Reading the interface between a minibinder and a cyclophilin-like domain

The surface this binder covers is a patchwork of strands and loops on a cyclophilin-like domain-containing protein from Candidatus Lokiarchaeota. It presents positively charged lysines and arginines, polar asparagines, and nonpolar valines and phenylalanines. The binder, 73 residues long, meets it with an N-terminal loop and two helices.

Target sequence: MSQAEIPIKIVLFGIGMIKGKIIRHISPLSADAIIDKLPLVLRGRFSFGSKKYWTLPGVEIYRGRSERSDKEGRKGDIMYNPKSDELLFLLEDQTFPNKVNKIGVVESNLELILNARNGLNTKIKRDFT

Starting binder sequence: HDFEDGDFSPEYFARADEIARAFYRREDELLAMARQGQRAEAEALFEQALAENDRRNDALFRQEMRRLEALLQ

A model of the two together, with the target as the first chain:
């Protein structure tokens, strides 16, 4: 029996821990590919002059757009960008230039990302507590 | 071995902070360039600085992982 929602921890090295969940049914192929690669450690980044969302590049799942992909994301969404092979953590509502796959949500401590710096090591892992 | 960030040394975090401060100084220069009308050049230089910052952070992380793994011997 598989869980429909998979609890995760997102560790911002030296800053703190964010709790979230992967919601498998929204974008199943992307979500399941990410679950299979946990734990992940990637270097996070913001865009030039912007803190609207935080990005983990180089996920290496290479999944395409899902049926429910959309250009719109909401604050707290965890999304996979199939064009760039990146995970996105939205700090604000955001419209993207391409459709992205929602794979989950942040549940607590989202604002800790505002203390992050470009290049910060970030670990995503399942939360088995 | 699945190390937590709490296993990482104070020296790791001190070095990581130095790398971050150098990057922010560079970013401030590039933001000033963008405000002065050189935004396309500033964005290209930002991508170069970000790639170097990523390389430095990765090297430091791998060095610390090797140290931690050696302690398990």
């Amino acid at each position: 029996m598989s869980q429909a929602e998979i609890p995760i921890k997102i560790v911002l090295f030296g800053i703190g821990m964010i709790k979230g969940k992967i919601i498998r049914h929204i974008s199943p192929l992307s979500a399941d590919a990410i679950i299979d690669k946990l734990p992940l450690v990637l270097r996070g980044r913001f865009s030039f002059g912007s803190k609207k969302y935080w990005t983990l590049p180089g996920v290496e799942i290479y999944r395409g757009r899902s049926e429910r992909s959309d250009k719109e994301g909401r604050k707290g969404d965890i999304m996979y960008n199939p064009k760039s092979d990146e995970l996105l953590f939205l700090l604000e509502d955001q419209t993207f230039p391409n459709k992205v796959n929602k794979i989950g949500v942040v549940e607590s401590n989202l604002e800790l990302i505002l203390n992050a710096r470009n290049g910060l090591n970030t670990k995503i892992k399942r939360d088995f507590t | 071995h699945d190390f937590e960030d709490g296993d990482f040394s104070p020296e790791y975090f001190a070095r990581a902070d130095e790398i971050a401060r150098a990057f922010y100084r560079r970013e401030d220069e590039l933001l000033a360039m963008a405000r002065q009308g050189q935004r396309a050049e500033a964005e290209a230089l930002f991508e170069q600085a970000l790639a170097e910052n990523d390389r430095r952070n990765d090297a430091l992380f791998r060095q610390e992982m090797r140290r931690l793994e050696a302690l398990l011997q």

Every structure and effect described here comes from a computational prediction of the interface, not from measurement. Each variant is built on the current lead, the best design up to that point, and is compared with it.

1. What does R21D do, reversing a charge in the binder's first helix where the arginine has no lasting contact with the target? Predicted binding is stronger, and the variant becomes the current lead. The aspartate has no stable partner in this model either, so direct contacts do not explain the gain. An acid may simply suit this positively charged surface, and later models do pair it with target R117.

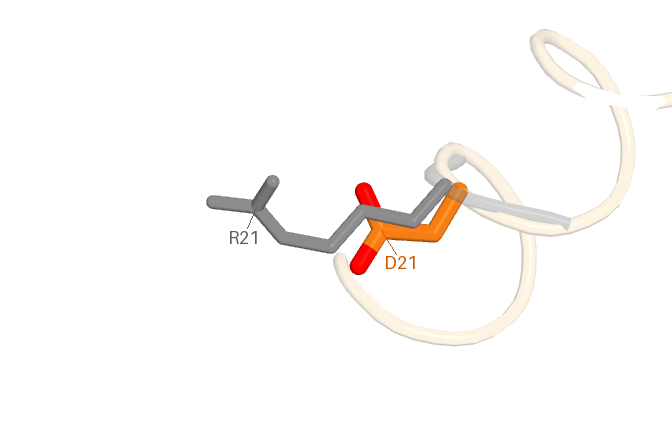
R21D, with no target residue near enough to draw; close-ups show the old side chain in gray, the new one in orange and target residues in blue. Each close-up shows one of several predicted models, with close polar atoms joined by dashes; the text counts only contacts that most of the models share.

2. Binder A20 rests on target R117, binder F46 lies against target S47 and F48, and binder D54 grazes target R43. How does A20D+F46V+D54N fare? It scores far below the current lead and is set aside. The binder can no longer be placed reliably, so there are no new contacts to read. Shrinking a large ring to valine could leave a gap beside target F48, but any of the replacements may contribute.

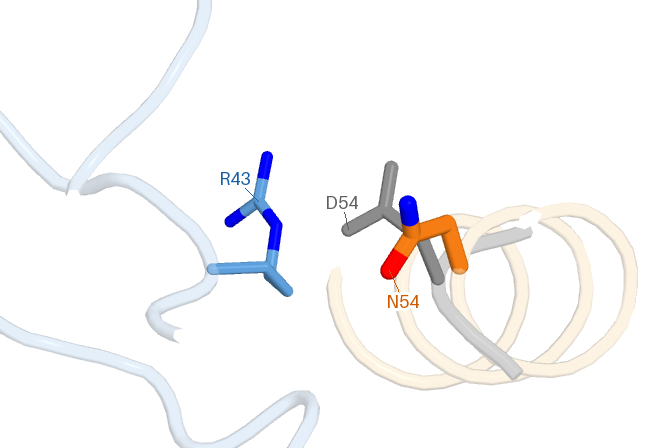
D54N beside target R43, with the variant overlaid on the earlier design's pose.

3. In the binder's loop, D5 touches target F13 and hydrogen-bonds to the backbone of target G14, while in the first helix F23 leans on target N118. What follows from D5P+F23H? The pair is predicted to boost binding, and both replacements are carried forward. The proline sits against target V11 and F13, and the histidine keeps the contact with N118 while adding a hydrogen bond. Binder Y24 also gains a bond to the N118 backbone. Proline may steady the loop on a nonpolar patch, and histidine offers polar atoms that phenylalanine lacks, though their contributions cannot be separated.

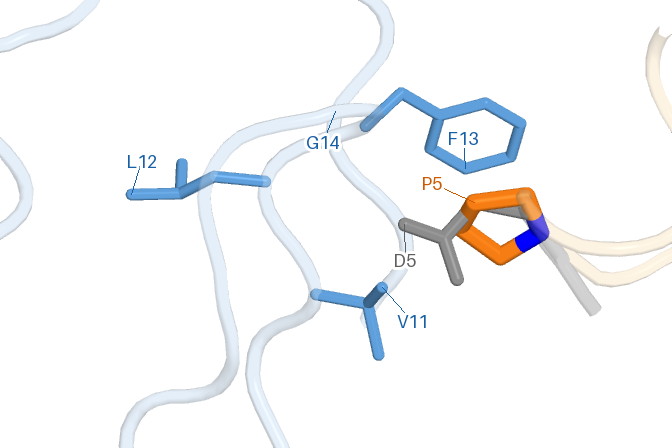
D5P with target V11, L12, F13 and G14.

4. Binder E4 now forms salt bridges with target K123 and K125. Does it matter if E4D shortens the side chain by one carbon? Predicted binding is essentially unchanged, and the current lead keeps E4. Aspartate reaches both lysines too. Lysine side chains are long and flexible, which probably lets them accommodate either acid.

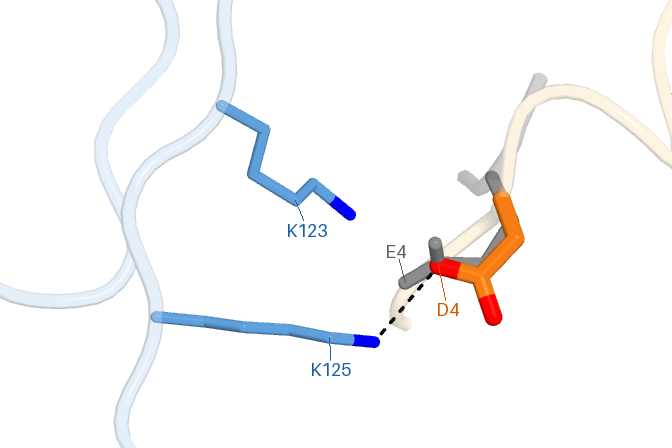
E4D with target K123 and K125.

5. Binder L30 is one of several side chains gathered around F48, on a target loop. What happens when L30F puts a ring there? The variant outperforms the current lead in silico and takes its place. The phenylalanine still contacts F48, while binder E27 gives up its contacts with target F48 and G49. A broad, flat ring plausibly fits against the target's ring better than branched leucine does.

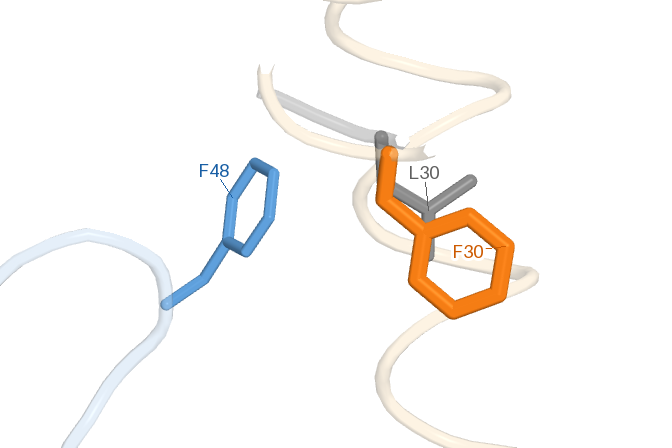
L30F next to target F48.

6. Binder P5 lies on target V11 and F13. How does P5L, another nonpolar choice, compare? It is expected to reduce affinity sharply, so proline stays. Leucine touches target F13 but not V11, and farther away binder D21 loses a salt bridge to target R117. Being hydrophobic is apparently not enough here. Proline's compact ring also restricts the backbone, which may hold the loop in a shape that fits.

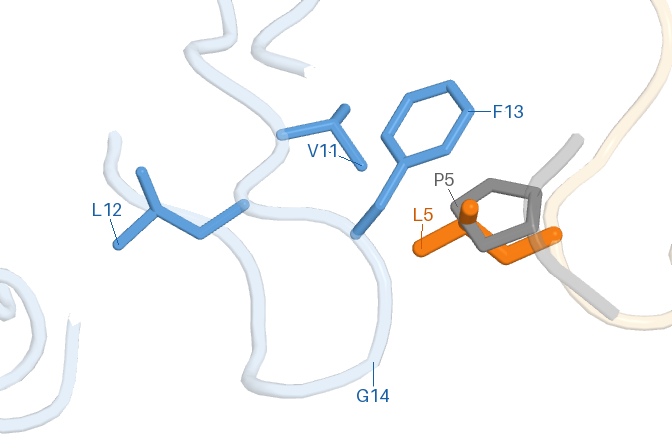
P5L with target V11, L12, F13 and G14.

7. From the binder's second helix, F61 reaches target F13, V41 and N121. What is the effect of F61G? Predicted binding is much weaker, and the replacement is dropped. Glycine makes no persistent contact with the target, and other contacts fade as well, including that of binder A34 with target F48. Removing the ring probably leaves a hollow in the interface, and glycine's flexibility may also loosen the helix.

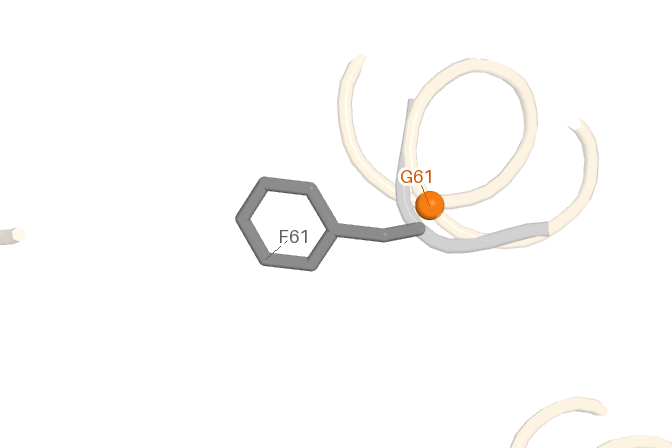
F61G, with the old binder overlaid on the new pose and no target residue near enough to draw.

8. Binder F8 contacts target F13, binder E27 skims target F48, G49 and N118, and binder F61 spans target F13, V41 and N121. Where does F8I+E27D+F61L land? It lands far below the current lead in silico and is not kept. The isoleucine and leucine retain their predecessors' partners, and the aspartate only brushes F48. Elsewhere, binder P5 slips off target F13. Smaller aliphatic side chains may cover this patch less fully than rings do, even with the same neighbors, but the variant isolates no single cause.

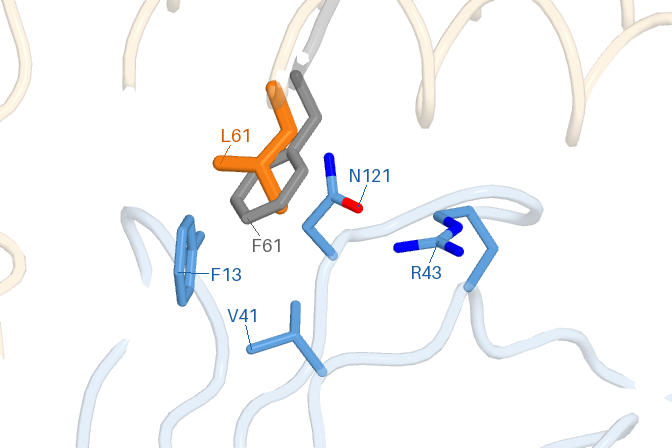
F61L among target F13, V41, R43 and N121.

9. Binder F30 and R39 both press on target F48, one from each helix. What does F30W+R39Q bring? The pair is predicted to diminish binding greatly, and the current lead stands. Tryptophan still meets F48, whereas glutamine hardly reaches it. The double ring may be too bulky for the space, or the long nonpolar stretch of arginine may be missed as a wall around F48. Both could be true.

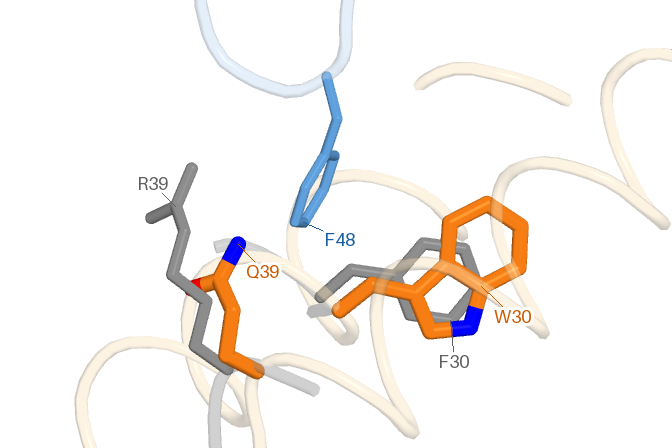
F30W+R39Q around target F48.

10. The binder's own F13 sits on target F13 and G14, while binder D17 and E47 form salt bridges with target R117 and R45, respectively. How does F13I+D17R+E47F perform? It underperforms in silico by a wide margin and is discarded. The isoleucine only grazes G14, the arginine finds no regular partner, and the new phenylalanine scarcely meets R45. Hydrogen bonds from binder F3 and Y12 to the target also vanish. Giving up two charge pairs along with aromatic packing is a likely explanation, though the share of each is unknown.

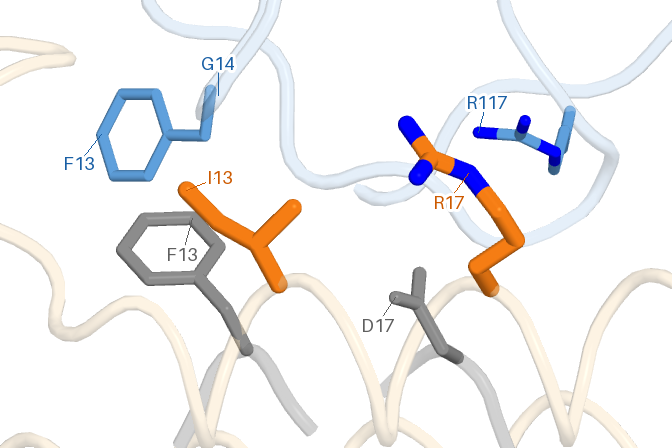
F13I+D17R with target F13, G14 and R117.

11. Binder H23 hydrogen-bonds to target N118, and binder N57 lies against target R43 and G119. What if H23F+N57L makes both nonpolar? The variant scores below the current lead, so neither replacement is retained. Both new side chains keep the same neighbors, but phenylalanine cannot make the histidine's hydrogen bond, and binder Y24 loses its bonds to N118 too. This fits a preference for a polar ring at position 23, without ruling out a cost from the leucine.

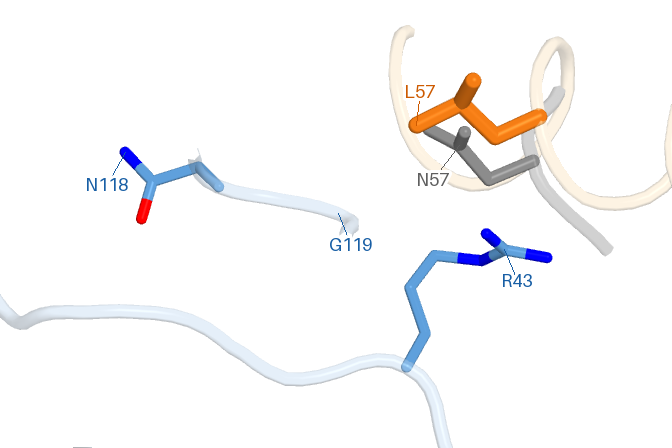
N57L with target R43, N118 and G119.

12. Near the binder's N-terminus, D2 forms a salt bridge with target K123. Does D2A make a difference? Predicted binding is weaker, and D2 remains. Alanine makes only glancing contact with the lysine, and the bridge between binder D21 and target R117 also disappears. The negative charge seems to help secure the loop, even with binder E4 nearby to serve the same lysine.

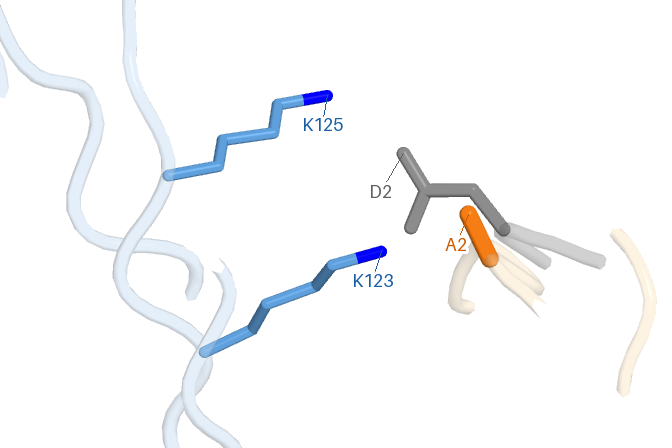
D2A with target K123 and K125.

13. Binder Y24 lies on target R117 and N118 and hydrogen-bonds to the latter, binder N53 bonds to the N118 backbone, and binder M65 has no regular target contact. What comes of Y24D+N53Q+M65I? The combination is expected to enhance affinity, and all three replacements enter the current lead. The aspartate forms a salt bridge with R117, the glutamine preserves the backbone bond, and the isoleucine finds no steady partner. Binder D54 gains a bridge to target R43, while binder D17 loses its own to R117. The new charge pairs may outweigh what is given up, but no one replacement can claim the credit.

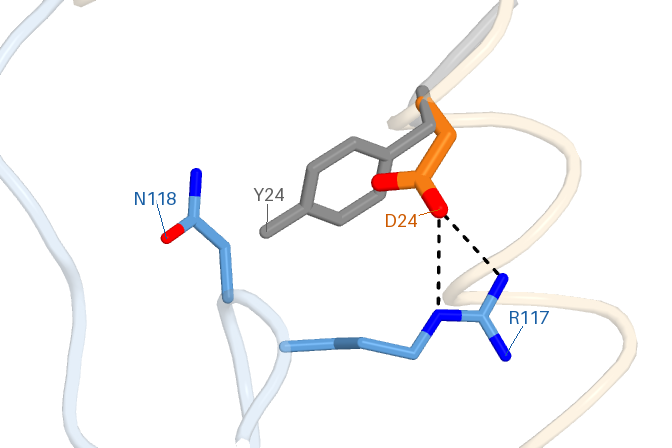
Y24D with target R117 and N118.

14. Binder A34 touches target F48 with a side chain that is only a methyl group. What does the longer reach of A34M do? It is predicted to diminish binding substantially, and alanine is kept. Methionine contacts F48, but binder R39 loses its contact with that ring and binder F46 parts from target S47. The added bulk probably pushes its neighbors out of an already well-filled space.

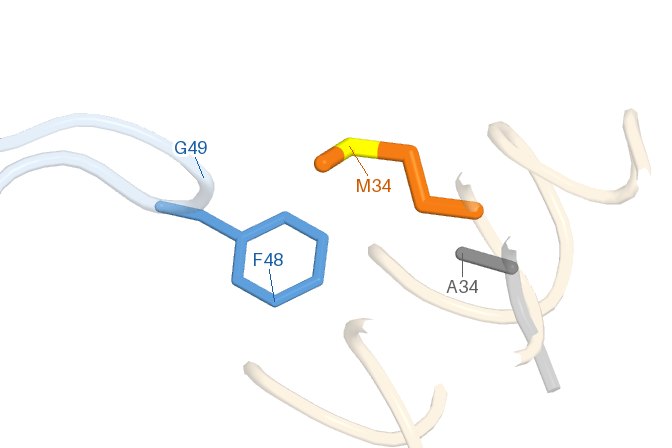
A34M with target F48 and G49.

15. Binder P5 covers target V11 and F13, and binder H23 both touches and hydrogen-bonds to target N118. How does P5Y+H23N turn out? It scores far below the current lead and goes no further. Tyrosine reaches target V11, F13 and G14 and bonds to the backbone of target G16, while asparagine nearly loses touch with N118. Binder E4 also gives up its bridge to target K123. A rearranged loop, too short a side chain at position 23, or both could be responsible. Extra contacts at one position do not guarantee a better interface.

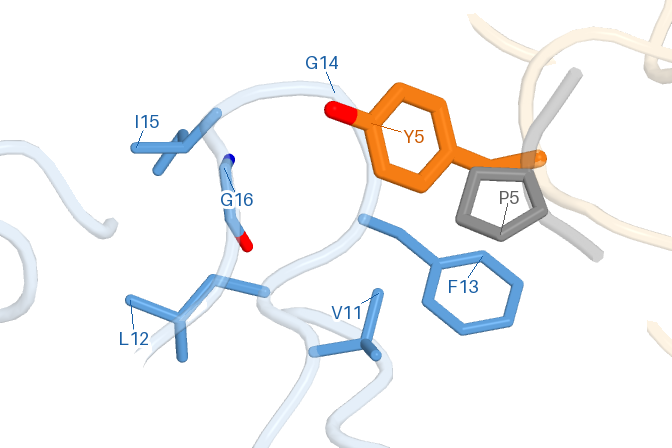
P5Y with target V11, L12, F13, G14, I15 and G16.

16. The ring of binder F30 rests against target F48. What happens with F30K, which substitutes a long, flexible side chain? Predicted binding is far weaker, so phenylalanine stays. Lysine still touches F48, but contacts lapse elsewhere, including binder F3 with target K123 and binder D54 with target R43. A thin chain with a charged tip is probably a poor partner for this ring, and its charge may be unwelcome on so basic a surface.

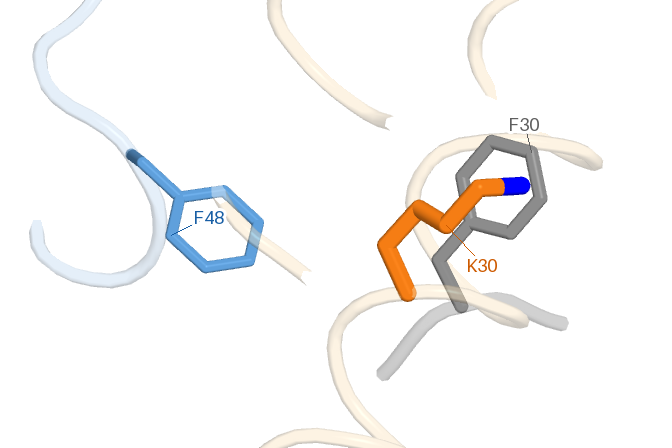
F30K next to target F48.

17. Binder E4 bridges target K123 and K125, binder A20 rests on target R117, and binder E43 flanks target F48. What is the result of E4P+A20L+E43I? The variant underperforms heavily in silico, leaving the current lead in place. Proline has no lasting target contact, and neighboring binder F3 loses its backbone hydrogen bond to K123. Leucine reaches target R117 and G119, isoleucine stays on F48, and binder H23 loses its bond to target N118. The loop's lost hold on the lysines is a plausible cause, as is crowding at position 20, but neither is tested alone.

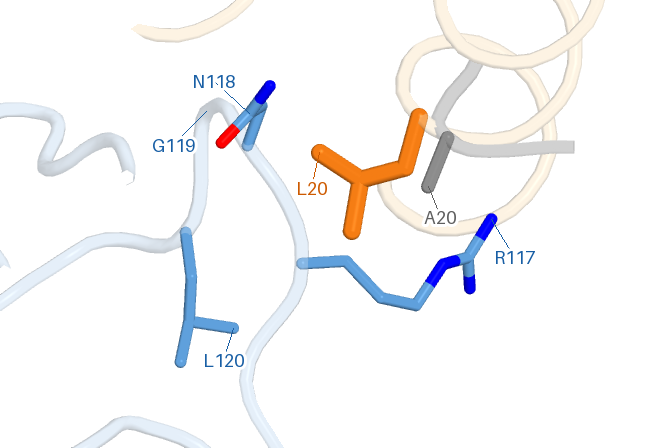
A20L with target R117, N118, G119 and L120.

The best design overall is variant 13, which carries D5P+R21D+F23H+Y24D+L30F+N53Q+M65I. It scores far above the starting binder, and its interface is predicted with confidence.

Final binder sequence: HDFEPGDFSPEYFARADEIADAHDRREDEFLAMARQGQRAEAEALFEQALAEQDRRNDALFRQEIRRLEALLQ

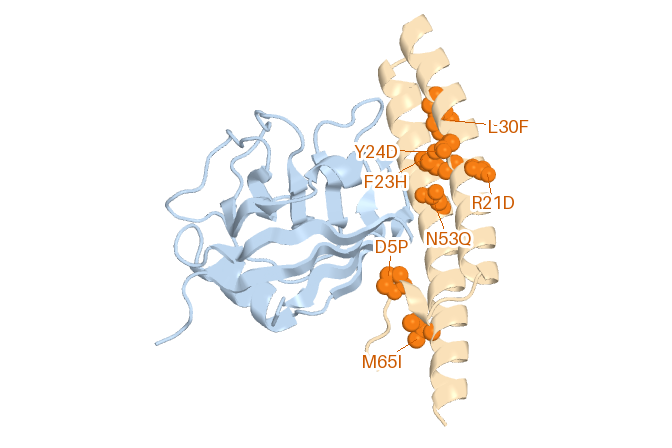
The final complex, with the target in pale blue, the binder in pale orange and the side chains that differ from the start as orange spheres.

What, then, does this target want from a binder? The predictions favor a close fit around two of its phenylalanines. Target F48 is surrounded by binder F30, L31, A34, R39, A42, E43 and F46. Position 30 does better with phenylalanine than with leucine or lysine, and position 34 much better with small alanine than with methionine. At the patch formed by target V11, F13, V41 and N121, the favored design uses proline at position 5, phenylalanines at 8, 13 and 61, and a hydrogen bond from Y12. Of these, P5 and F61 have the support of single replacements.

Around these patches, the predictions favor acids facing the target's basic residues. Binder D2 and either acid at position 4 serve target K123 and K125, binder D21 and D24 meet target R117, binder E47 meets target R45, and binder D54 and D58 meet target R43. Target N118 takes hydrogen bonds from binder H23 and Q53, although the evidence for those choices comes only from combined replacements. The changes to avoid, by these predictions, are stripping negative charge from the binder's loop, exchanging its proline for a bulkier residue, emptying position 61, and placing extra bulk at 34 or a lysine at 30.